The target is the heme-degrading monooxygenase HmoA from Trichococcus, possibly a single domain of it. The site spans strand, helix and loop residues, with charged side chains beside nonpolar ones. The binder is an antibody Fv, numbered sequentially along each chain.

Target sequence: MFIQARKLSIARGFSEAAVNKFKTSTLLPQQPGFDSIETYLRSVNKESEEVLVLIKWDTKKDWQNWEKSDVHKAGHRIKKERPEYILGMEMSYYESF

Starting design: VH: QVQLQESGAEVMKPGASVKISCKATGYSVYSYWTEWMKQRPGGGLEYIGEIDLKFGLLYYNEKFKGKATFTADTSSNTAYMQLSSLTSEDSAVYYCARQFGKGSYWGQGTTLTVSS VL: DIELTQSPATLSVTPGDSVSLSCRASQSVRIFFHWYQQKSHEPPRLLIKYVKYLESGIPSRFSGSGSGTDFTLSINSVETEDFGMYFCGQTSRDTTTFGGGTKLEIK

Predicted structure:
């Protein structure tokens, strides 16, 4: 199991919009070795919320194949501006041991 | 669709307490926080505070600590604000609101008159 | 608390004019700044959130700009339905505060 973890800092009240935009704009469920997308919400303070998005893959190789795919690269070429309610993003990667 | 319906106008005596209700339709008061505002004659808006049931959070403007108390009931999908020890300074229109996310919505306002 | 100062207090215009309303914060509110409209006998409604993003259903003749401490609401070609009160508000840090309002009235 290989996990790409995205930690999003979101302006308060916009976490559903941020998650929905991500889920509706992805082709991940169709990719070989894709396992699941899980999302978790945490309150931070009056200004912001935090969303943890876990993208789970059967193997690291499956994730690498996706990262190199023409479909993934084409998605980056038409990338729109990040909504201002997304205040920041951190990436982390995990492997089962 | 989303609507916030407040309780009706109140006429109260000094020293009494009042409880204003804010019934939500189209969403759960558990899923989104409810804000409360005061508007005096002359139009100025003041934030009283908010209740967030999902995260168990209460925020009070310091000016209203001890004056206002927020509760909510998920079974009736209703938020409440109690105002205690009423004085003429509490005479105003009170709004509940849900802001941001899938839209911003305000109740119609509850007029409170405190007179001797 | 962060104080919001609106100017002018009253703005008298003819329908078709373009206008700007100013709001200044006593300290930076970053992007946590919003504009509200209130017509007579109605609750306030959100016009613009996070400086420049129009709320759903708000006409495109409304726009917001600014940053940090200085913010502007612009109305391009005022229509008769636009007359009323306009409030700025900020949601930075641990509380919300509002400006004193600008009355937009017919000349």
């Amino acid at each position: 199991m290989f996990i790409q973890a995205r930690k999003l800092s979101i302006a308060r009240g916009f976490s559903e919009a941020a998650v929905n935009k991500f889920k509706t704009s992805t082709l991940l469920p169709q990719q070989p070795g894709f396992d699941s997308i899980e999302t978790y919400l945490r309150s931070v303070n009056k200004e912001s919320e935090e969303v943890l998005v876990l993208i789970k893959w059967d193997t690291k190789k499956d994730w690498q194949n996706w990262e190199k795919s023409d479909v993934h690269k084409a998605g980056h070429r038409i990338k729109k501006e990040r909504p201002e309610y997304i205040l920041g993003m951190e990436m982390s990667y995990y492997e089962s041991f | 669709q989303v609507q916030l319906q407040e309780s009706g106008a109140e006429v109260m005596k000094p020293g009494a307490s009042v409880k204003i209700s804010c019934k939500a339709t189209g969403y759960s008061v558990y899923s989104y926080w409810t804000e409360w505002m005061k508007q005096r004659p002359g139009g100025g808006l003041e934030y009283i505070g908010e209740i967030d049931l999902k995260f168990g959070l209460l925020y009070y403007n310091e000016k209203f600590k001890g004056k206002a108390t927020f509760t909510a009931d998920t079974s009736s999908n209703t938020a409440y604000m109690q105002l205690s020890s009423l004085t003429s300074e509490d005479s105003a229109v009170y709004y509940c609101a849900r802001q941001f996310g899938k839209g911003s919505y305000w109740g119609q306002g509850t007029t409170l008159t405190v007179s001797s | 608390d962060i104080e919001l100062t609106q100017s002018p207090a009253t703005l008298s215009v003819t329908p078709g004019d373009s206008v700007s309303l100013s709001c200044r914060a006593s300290q930076s509110v970053r992007i946590f700044f919003h504009w509200y409209q209130q017509k007579s006998h109605e609750p306030p409604r959100l016009l613009i959130k996070y400086v420049k993003y129009l709320e759903s259903g708000i006409p495109s003749r409304f726009s917001g700009s600014g940053s940090g401490t200085d913010f502007t609401l612009s109305i391009n070609s005022v229509e008769t339905e636009d007359f009323g009160m306009y409030f700025c508000g900020q949601t930075s840090r641990d509380t919300t505060t509002f400006g004193g309002g600008t009355k937009l009235e017919i000349k």

Residues marked heavy-chain or light-chain belong to the binder, and all others to the target. Every structure and binding effect here is a computed estimate that experiments would have to confirm.

## Design 1

Is heavy-chain p.Phe55Trp with light-chain p.Tyr53Ala predicted to strengthen or weaken binding? Predicted to strengthen it, so this becomes the best design so far.

In CDR-H2, heavy-chain Trp55 lies against the same strand residues as the phenylalanine, Leu41, Arg42 and Ser43, but offers a broader ring. In CDR-L2, light-chain Tyr53 rests against Glu84, which alanine only grazes. This comparison cannot divide the credit.

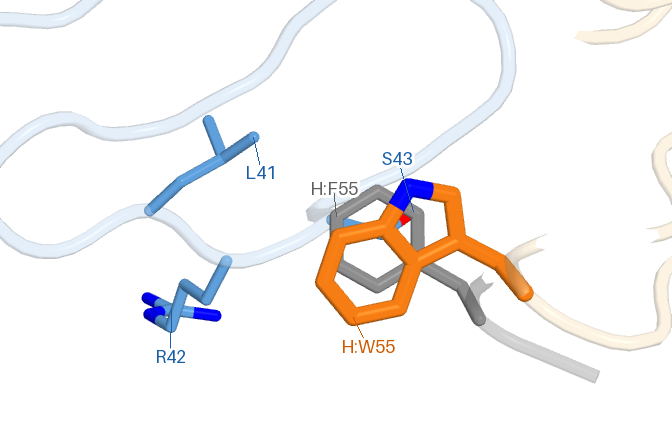
Heavy-chain p.Phe55Trp beside Leu41, Arg42 and Ser43, with the old side chain gray, the new one orange and target residues blue. Dashes in these pictures mark polar contacts in a single prediction; the text counts only contacts that most of the models share.

## Design 2

Would light-chain p.Leu54Arg hurt the binder's grip? No, predicted binding holds about steady, and the edit is not kept.

Neither leucine nor arginine makes lasting contact with the target from this CDR-L2 position, which probably explains why the added charge matters so little.

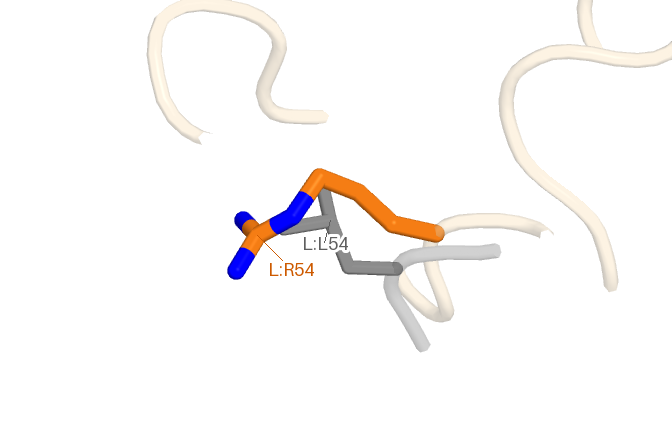
Light-chain p.Leu54Arg, with no target residue near enough to draw.

## Design 3

With light-chain p.Ala53Tyr and p.Leu54Arg, does the binder hold on as well as before? No, it is predicted to hold less well, and both are dropped.

Light-chain Tyr53 regains its contact with Glu84, while light-chain Arg54 stays off the target. Since the arginine alone is about neutral, tyrosine is the likelier cause. More contact need not mean a better fit.

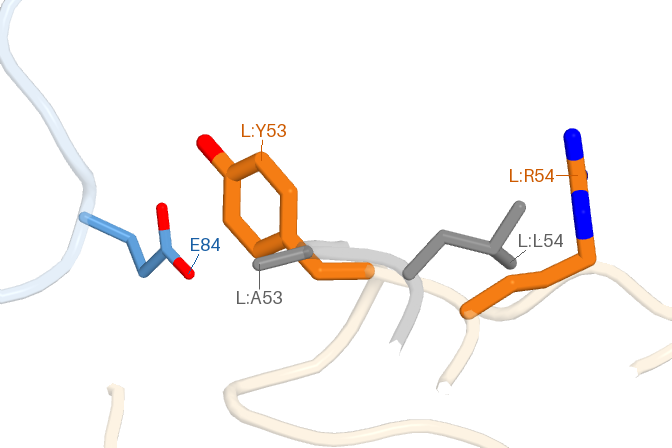
Light-chain p.Ala53Tyr and p.Leu54Arg with Glu84.

## Design 4

What would you expect from light-chain p.Phe32Lys? Expect much weaker binding, by the prediction, so phenylalanine stays.

This CDR-L1 ring sits against Glu47 and Leu87. Lysine might seem a natural partner for glutamate, yet the variant cannot be placed reliably on the target. The spot probably needs a flat, nonpolar surface more than another charge.

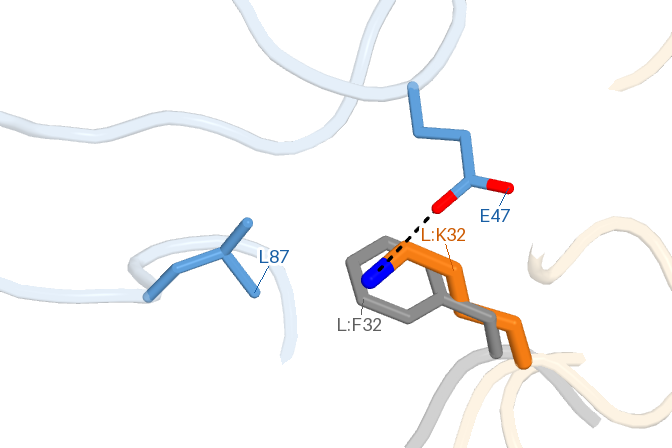
Light-chain p.Phe32Lys near Glu47 and Leu87.

## Design 5

Are light-chain p.Phe33Leu, p.Ala53Tyr and p.Leu54Arg together predicted to strengthen or weaken binding? Predicted to weaken it, and none is kept.

Light-chain positions 33, in CDR-L1, and 54 have no regular target contact before or after, and light-chain Tyr53 again meets Glu84. Heavy-chain Tyr59 gains a hydrogen bond to the Lys46 backbone, while heavy-chain Phe100 leaves Phe14. The result echoes Design 3, again casting suspicion on light-chain Tyr53.

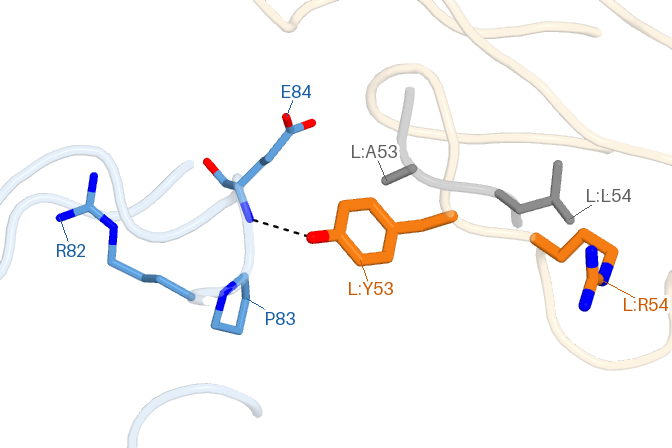
Light-chain p.Ala53Tyr and p.Leu54Arg near Arg82, Pro83 and Glu84.

## Design 6

Would light-chain p.Ser92Gly hurt the grip? Yes, predicted binding falls sharply, so serine stays.

This CDR-L3 serine hydrogen-bonds to Glu47. Glycine has no hydroxyl to offer and may also loosen the loop. Either could matter, but the variant's position on the target is too uncertain to tell.

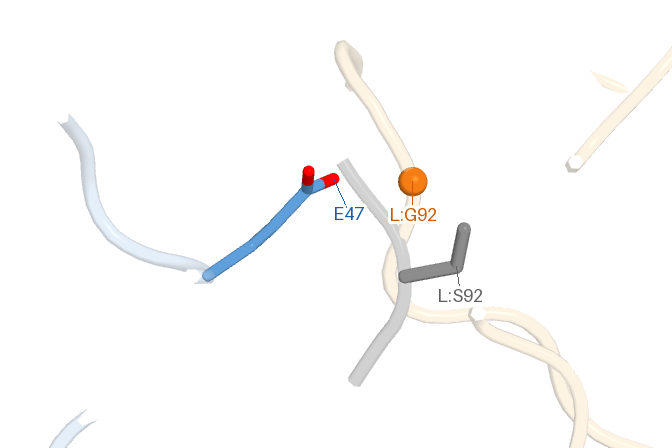
Light-chain p.Ser92Gly beside Glu47.

## Design 7

Does the binder hold on as well with heavy-chain p.Trp55Tyr and light-chain p.Tyr50Met and p.Thr91Arg? No, its predicted hold is far weaker, and all are discarded.

Heavy-chain Trp55 covers Leu41 through Ser43, light-chain Tyr50 in CDR-L2 lies against Ala11 and Phe14, and light-chain Thr91 in CDR-L3 skims Lys46 and Glu47. The edits shrink one ring, remove another and put a long positive side chain near Lys46. No dependable arrangement emerges, and any of them could be responsible.

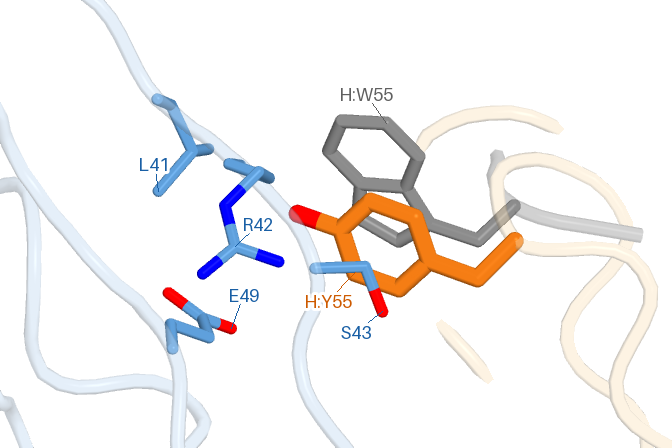
Heavy-chain p.Trp55Tyr with Leu41, Arg42, Ser43 and Glu49.

## Design 8

What would you expect from heavy-chain p.Tyr32Arg and p.Trp33Thr? Expect a large drop in predicted binding, so neither carries forward.

Within CDR-H1, heavy-chain Tyr32 has no persistent contact in the best design so far, whereas heavy-chain Trp33 presses against Arg12 and Gly13. Threonine cannot cover that surface, making it the likelier culprit, though the edits are not separated and the new contacts are uncertain.

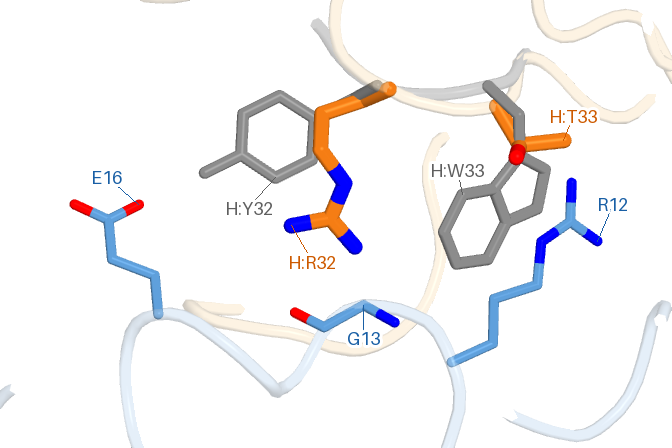
Heavy-chain p.Trp33Thr and p.Tyr32Arg, laid onto the earlier design's pose, with Arg12, Gly13 and Glu16.

## Design 9

Is heavy-chain p.Tyr59Phe with light-chain p.Phe32Tyr and p.Thr95Ile predicted to strengthen or weaken binding? Predicted to weaken it, and the set is dropped.

Heavy-chain Tyr59 in CDR-H2 leans on Lys46, light-chain Phe32 meets Glu47 and Leu87, and light-chain Thr95 in CDR-L3 brushes Lys46. Each edit adds or removes a hydroxyl around the same target loop. That area may be sensitive to polarity, but without a trustworthy placement the cause stays open.

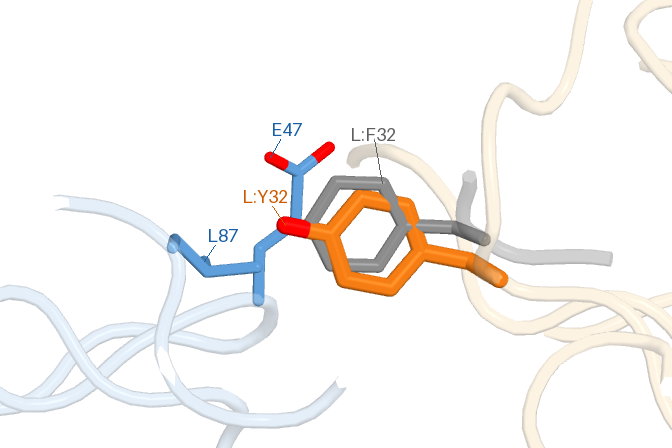
Light-chain p.Phe32Tyr near Glu47 and Leu87.

## Design 10

Would light-chain p.Phe32Asn, p.Lys52His and p.Thr96Glu hurt the grip? Yes, the prediction is much weaker, and none is retained.

Asparagine removes the ring against Glu47 and Leu87. Histidine, usually uncharged, replaces a CDR-L2 lysine that forms a salt bridge with Glu84. Glutamate replaces a CDR-L3 threonine that hydrogen-bonds to Lys46. It could in principle pair with that lysine, but the complex is too poorly defined to show this or to assign blame.

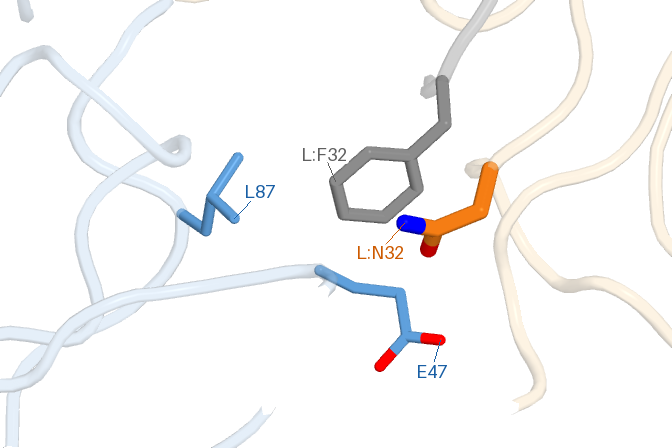
Light-chain p.Phe32Asn near Glu47 and Leu87.

## Design 11

With heavy-chain p.Asp52Leu and light-chain p.Phe33Leu and p.Leu54Arg, does the binder hold on as well? Yes, and it is predicted to hold better, so all three enter the best design so far.

Heavy-chain position 52, in CDR-H2, trades a salt bridge with Arg12 for a faint touch on Val44. Heavy-chain Glu35 now pairs with Arg12, heavy-chain Trp33 shifts from Gly13 to Asn45 and Lys46, and heavy-chain Phe100 loses Phe14. Both light-chain positions remain off the target. The rearrangement may explain the gain, but no variant tests heavy-chain Leu52 alone.

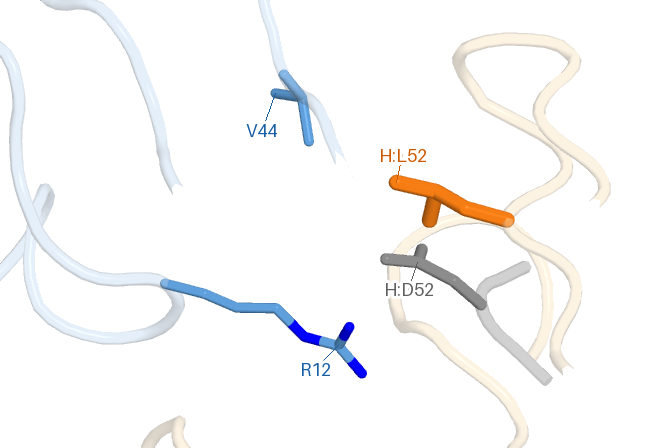
Heavy-chain p.Asp52Leu with Arg12 and Val44.

## Design 12

What would you expect from heavy-chain p.Val29Ile? Expect roughly unchanged binding in the model, so valine stays.

Neither side chain engages the target consistently from this CDR-H1 position, and the extra carbon apparently makes little difference.

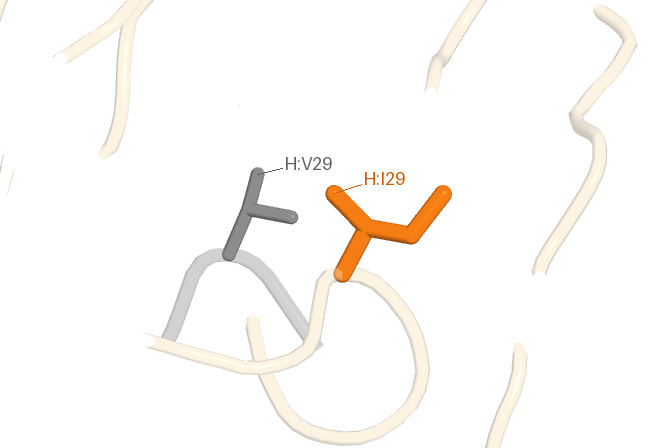
Heavy-chain p.Val29Ile, with no target residue within drawing range.

## Design 13

Is light-chain p.Ala53Phe predicted to strengthen or weaken binding? Predicted to strengthen it, giving a new best design so far.

Alanine here only grazes Phe14, while phenylalanine settles against it, although heavy-chain Tyr47 loses contact with Lys46. Pairing nonpolar rings plausibly supplies the gain. The earlier tyrosine lay against Glu84 instead, so its hydroxyl or the different surrounding edits may account for the contrast.

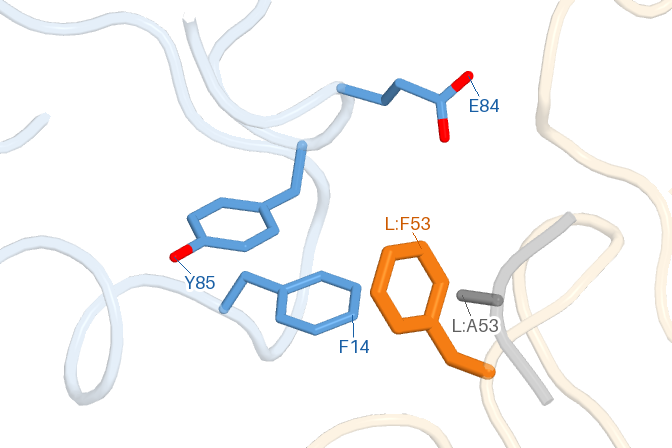
Light-chain p.Ala53Phe with Phe14, Glu84 and Tyr85.

## Design 14

Would heavy-chain p.Trp55Leu with light-chain p.Asp94Ser hurt the grip? Yes, predicted binding is far weaker, and both are set aside.

Heavy-chain Trp55 lies over Arg42 and Ser43, and leucine offers less surface. Light-chain Asp94 in CDR-L3 only just reaches Lys46, but its charge could still help. The variant has no convincing placement, and either loss may contribute.

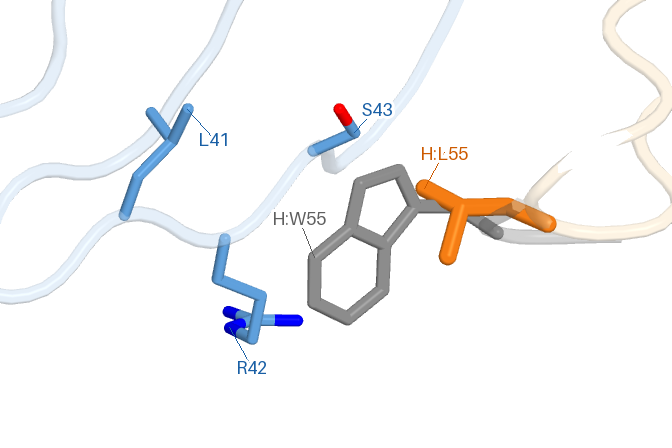
Heavy-chain p.Trp55Leu near Leu41, Arg42 and Ser43.

## Design 15

Does the heavy-chain p.Trp55Phe variant hold on as well? No, it is predicted to hold less well, so tryptophan stays.

The smaller ring meets Leu41 and Val44 instead of Arg42 and Ser43. Heavy-chain Leu57 loses Ser43 and heavy-chain Tyr59 loses Asn45, while heavy-chain Tyr47 gains Lys46 and light-chain Ile31 gains Leu87. This lone edit suggests that tryptophan seats CDR-H2 better along the strand, and that it contributes in Design 1.

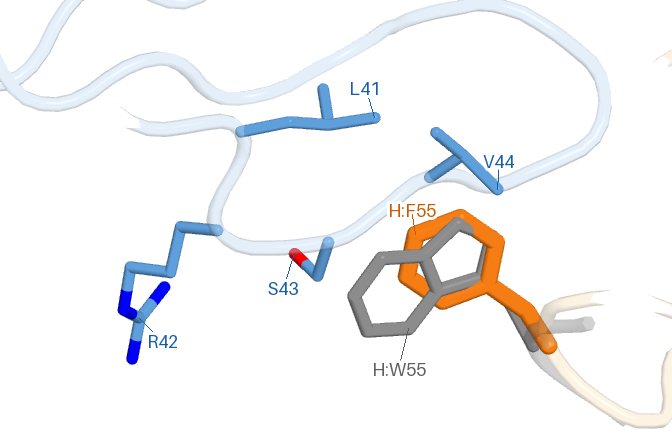
Heavy-chain p.Trp55Phe with Leu41, Arg42, Ser43 and Val44.

## Design 16

What would you expect from light-chain p.Lys49Arg? Expect about the same predicted binding, so the edit is not adopted.

At this framework position, arginine rests against Phe14, which lysine hardly reaches. Meanwhile heavy-chain Lys102 in CDR-H3 loses its salt bridge with Glu16. The gain and loss may cancel.

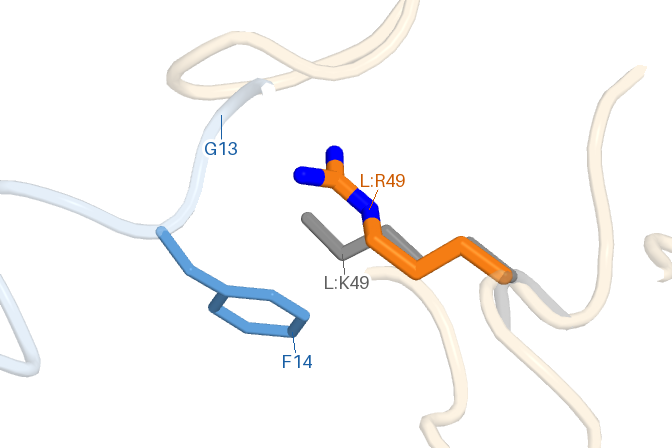
Light-chain p.Lys49Arg beside Gly13 and Phe14.

## What the target wants

Design 13 is the best overall, with far better predicted binding than the start and a moderately confident interface. Relative to the start, it carries heavy-chain p.Asp52Leu and p.Phe55Trp and light-chain p.Phe33Leu, p.Tyr53Phe and p.Leu54Arg.

Final design: VH: QVQLQESGAEVMKPGASVKISCKATGYSVYSYWTEWMKQRPGGGLEYIGEILLKWGLLYYNEKFKGKATFTADTSSNTAYMQLSSLTSEDSAVYYCARQFGKGSYWGQGTTLTVSS VL: DIELTQSPATLSVTPGDSVSLSCRASQSVRIFLHWYQQKSHEPPRLLIKYVKFRESGIPSRFSGSGSGTDFTLSINSVETEDFGMYFCGQTSRDTTTFGGGTKLEIK

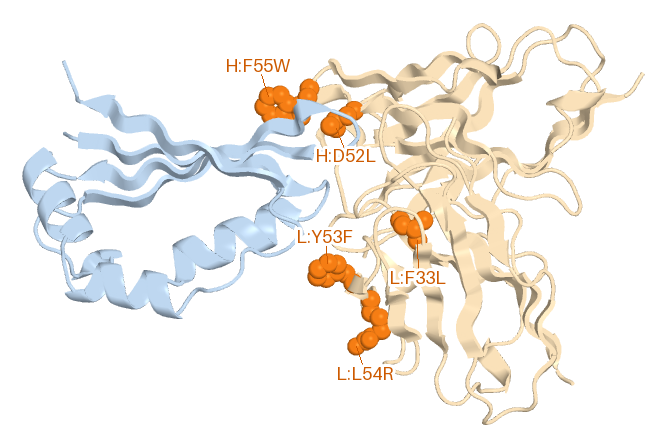
The whole final complex, with the target pale blue, the binder pale orange and side chains that differ from the start as orange spheres.

The predictions favor aromatic rings at several points. Single edits support tryptophan at heavy-chain 55 over Arg42 and Ser43, phenylalanine at light-chain 53 against Phe14, and phenylalanine at light-chain 32 against Glu47. Heavy-chain Trp33 and Tyr59 near Asn45 and Lys46, and light-chain Tyr50 near Ala11 and Phe14, also look worth keeping, though they are changed only in combinations.

Around these rings, the modelled interface matches charges. Acidic heavy-chain Glu35 and Glu50 meet Arg12, with the latter also reaching Lys46. Basic heavy-chain Lys102, light-chain Arg30 and light-chain Lys52 meet Glu16, Glu47 and Glu84, respectively. Light-chain Thr96 hydrogen-bonds to Lys46, and the backbone of light-chain Arg93 to Glu47.

The predictions argue against smaller residues at heavy-chain 55, lysine at light-chain 32 and probably tyrosine at light-chain 53. They also disfavor glycine at light-chain 92, even though the serine's hydrogen bond is not among the final contacts. Lone edits away from the target offer little, so the favored design keeps its rings fitted to the target and gives the surrounding charges complementary partners.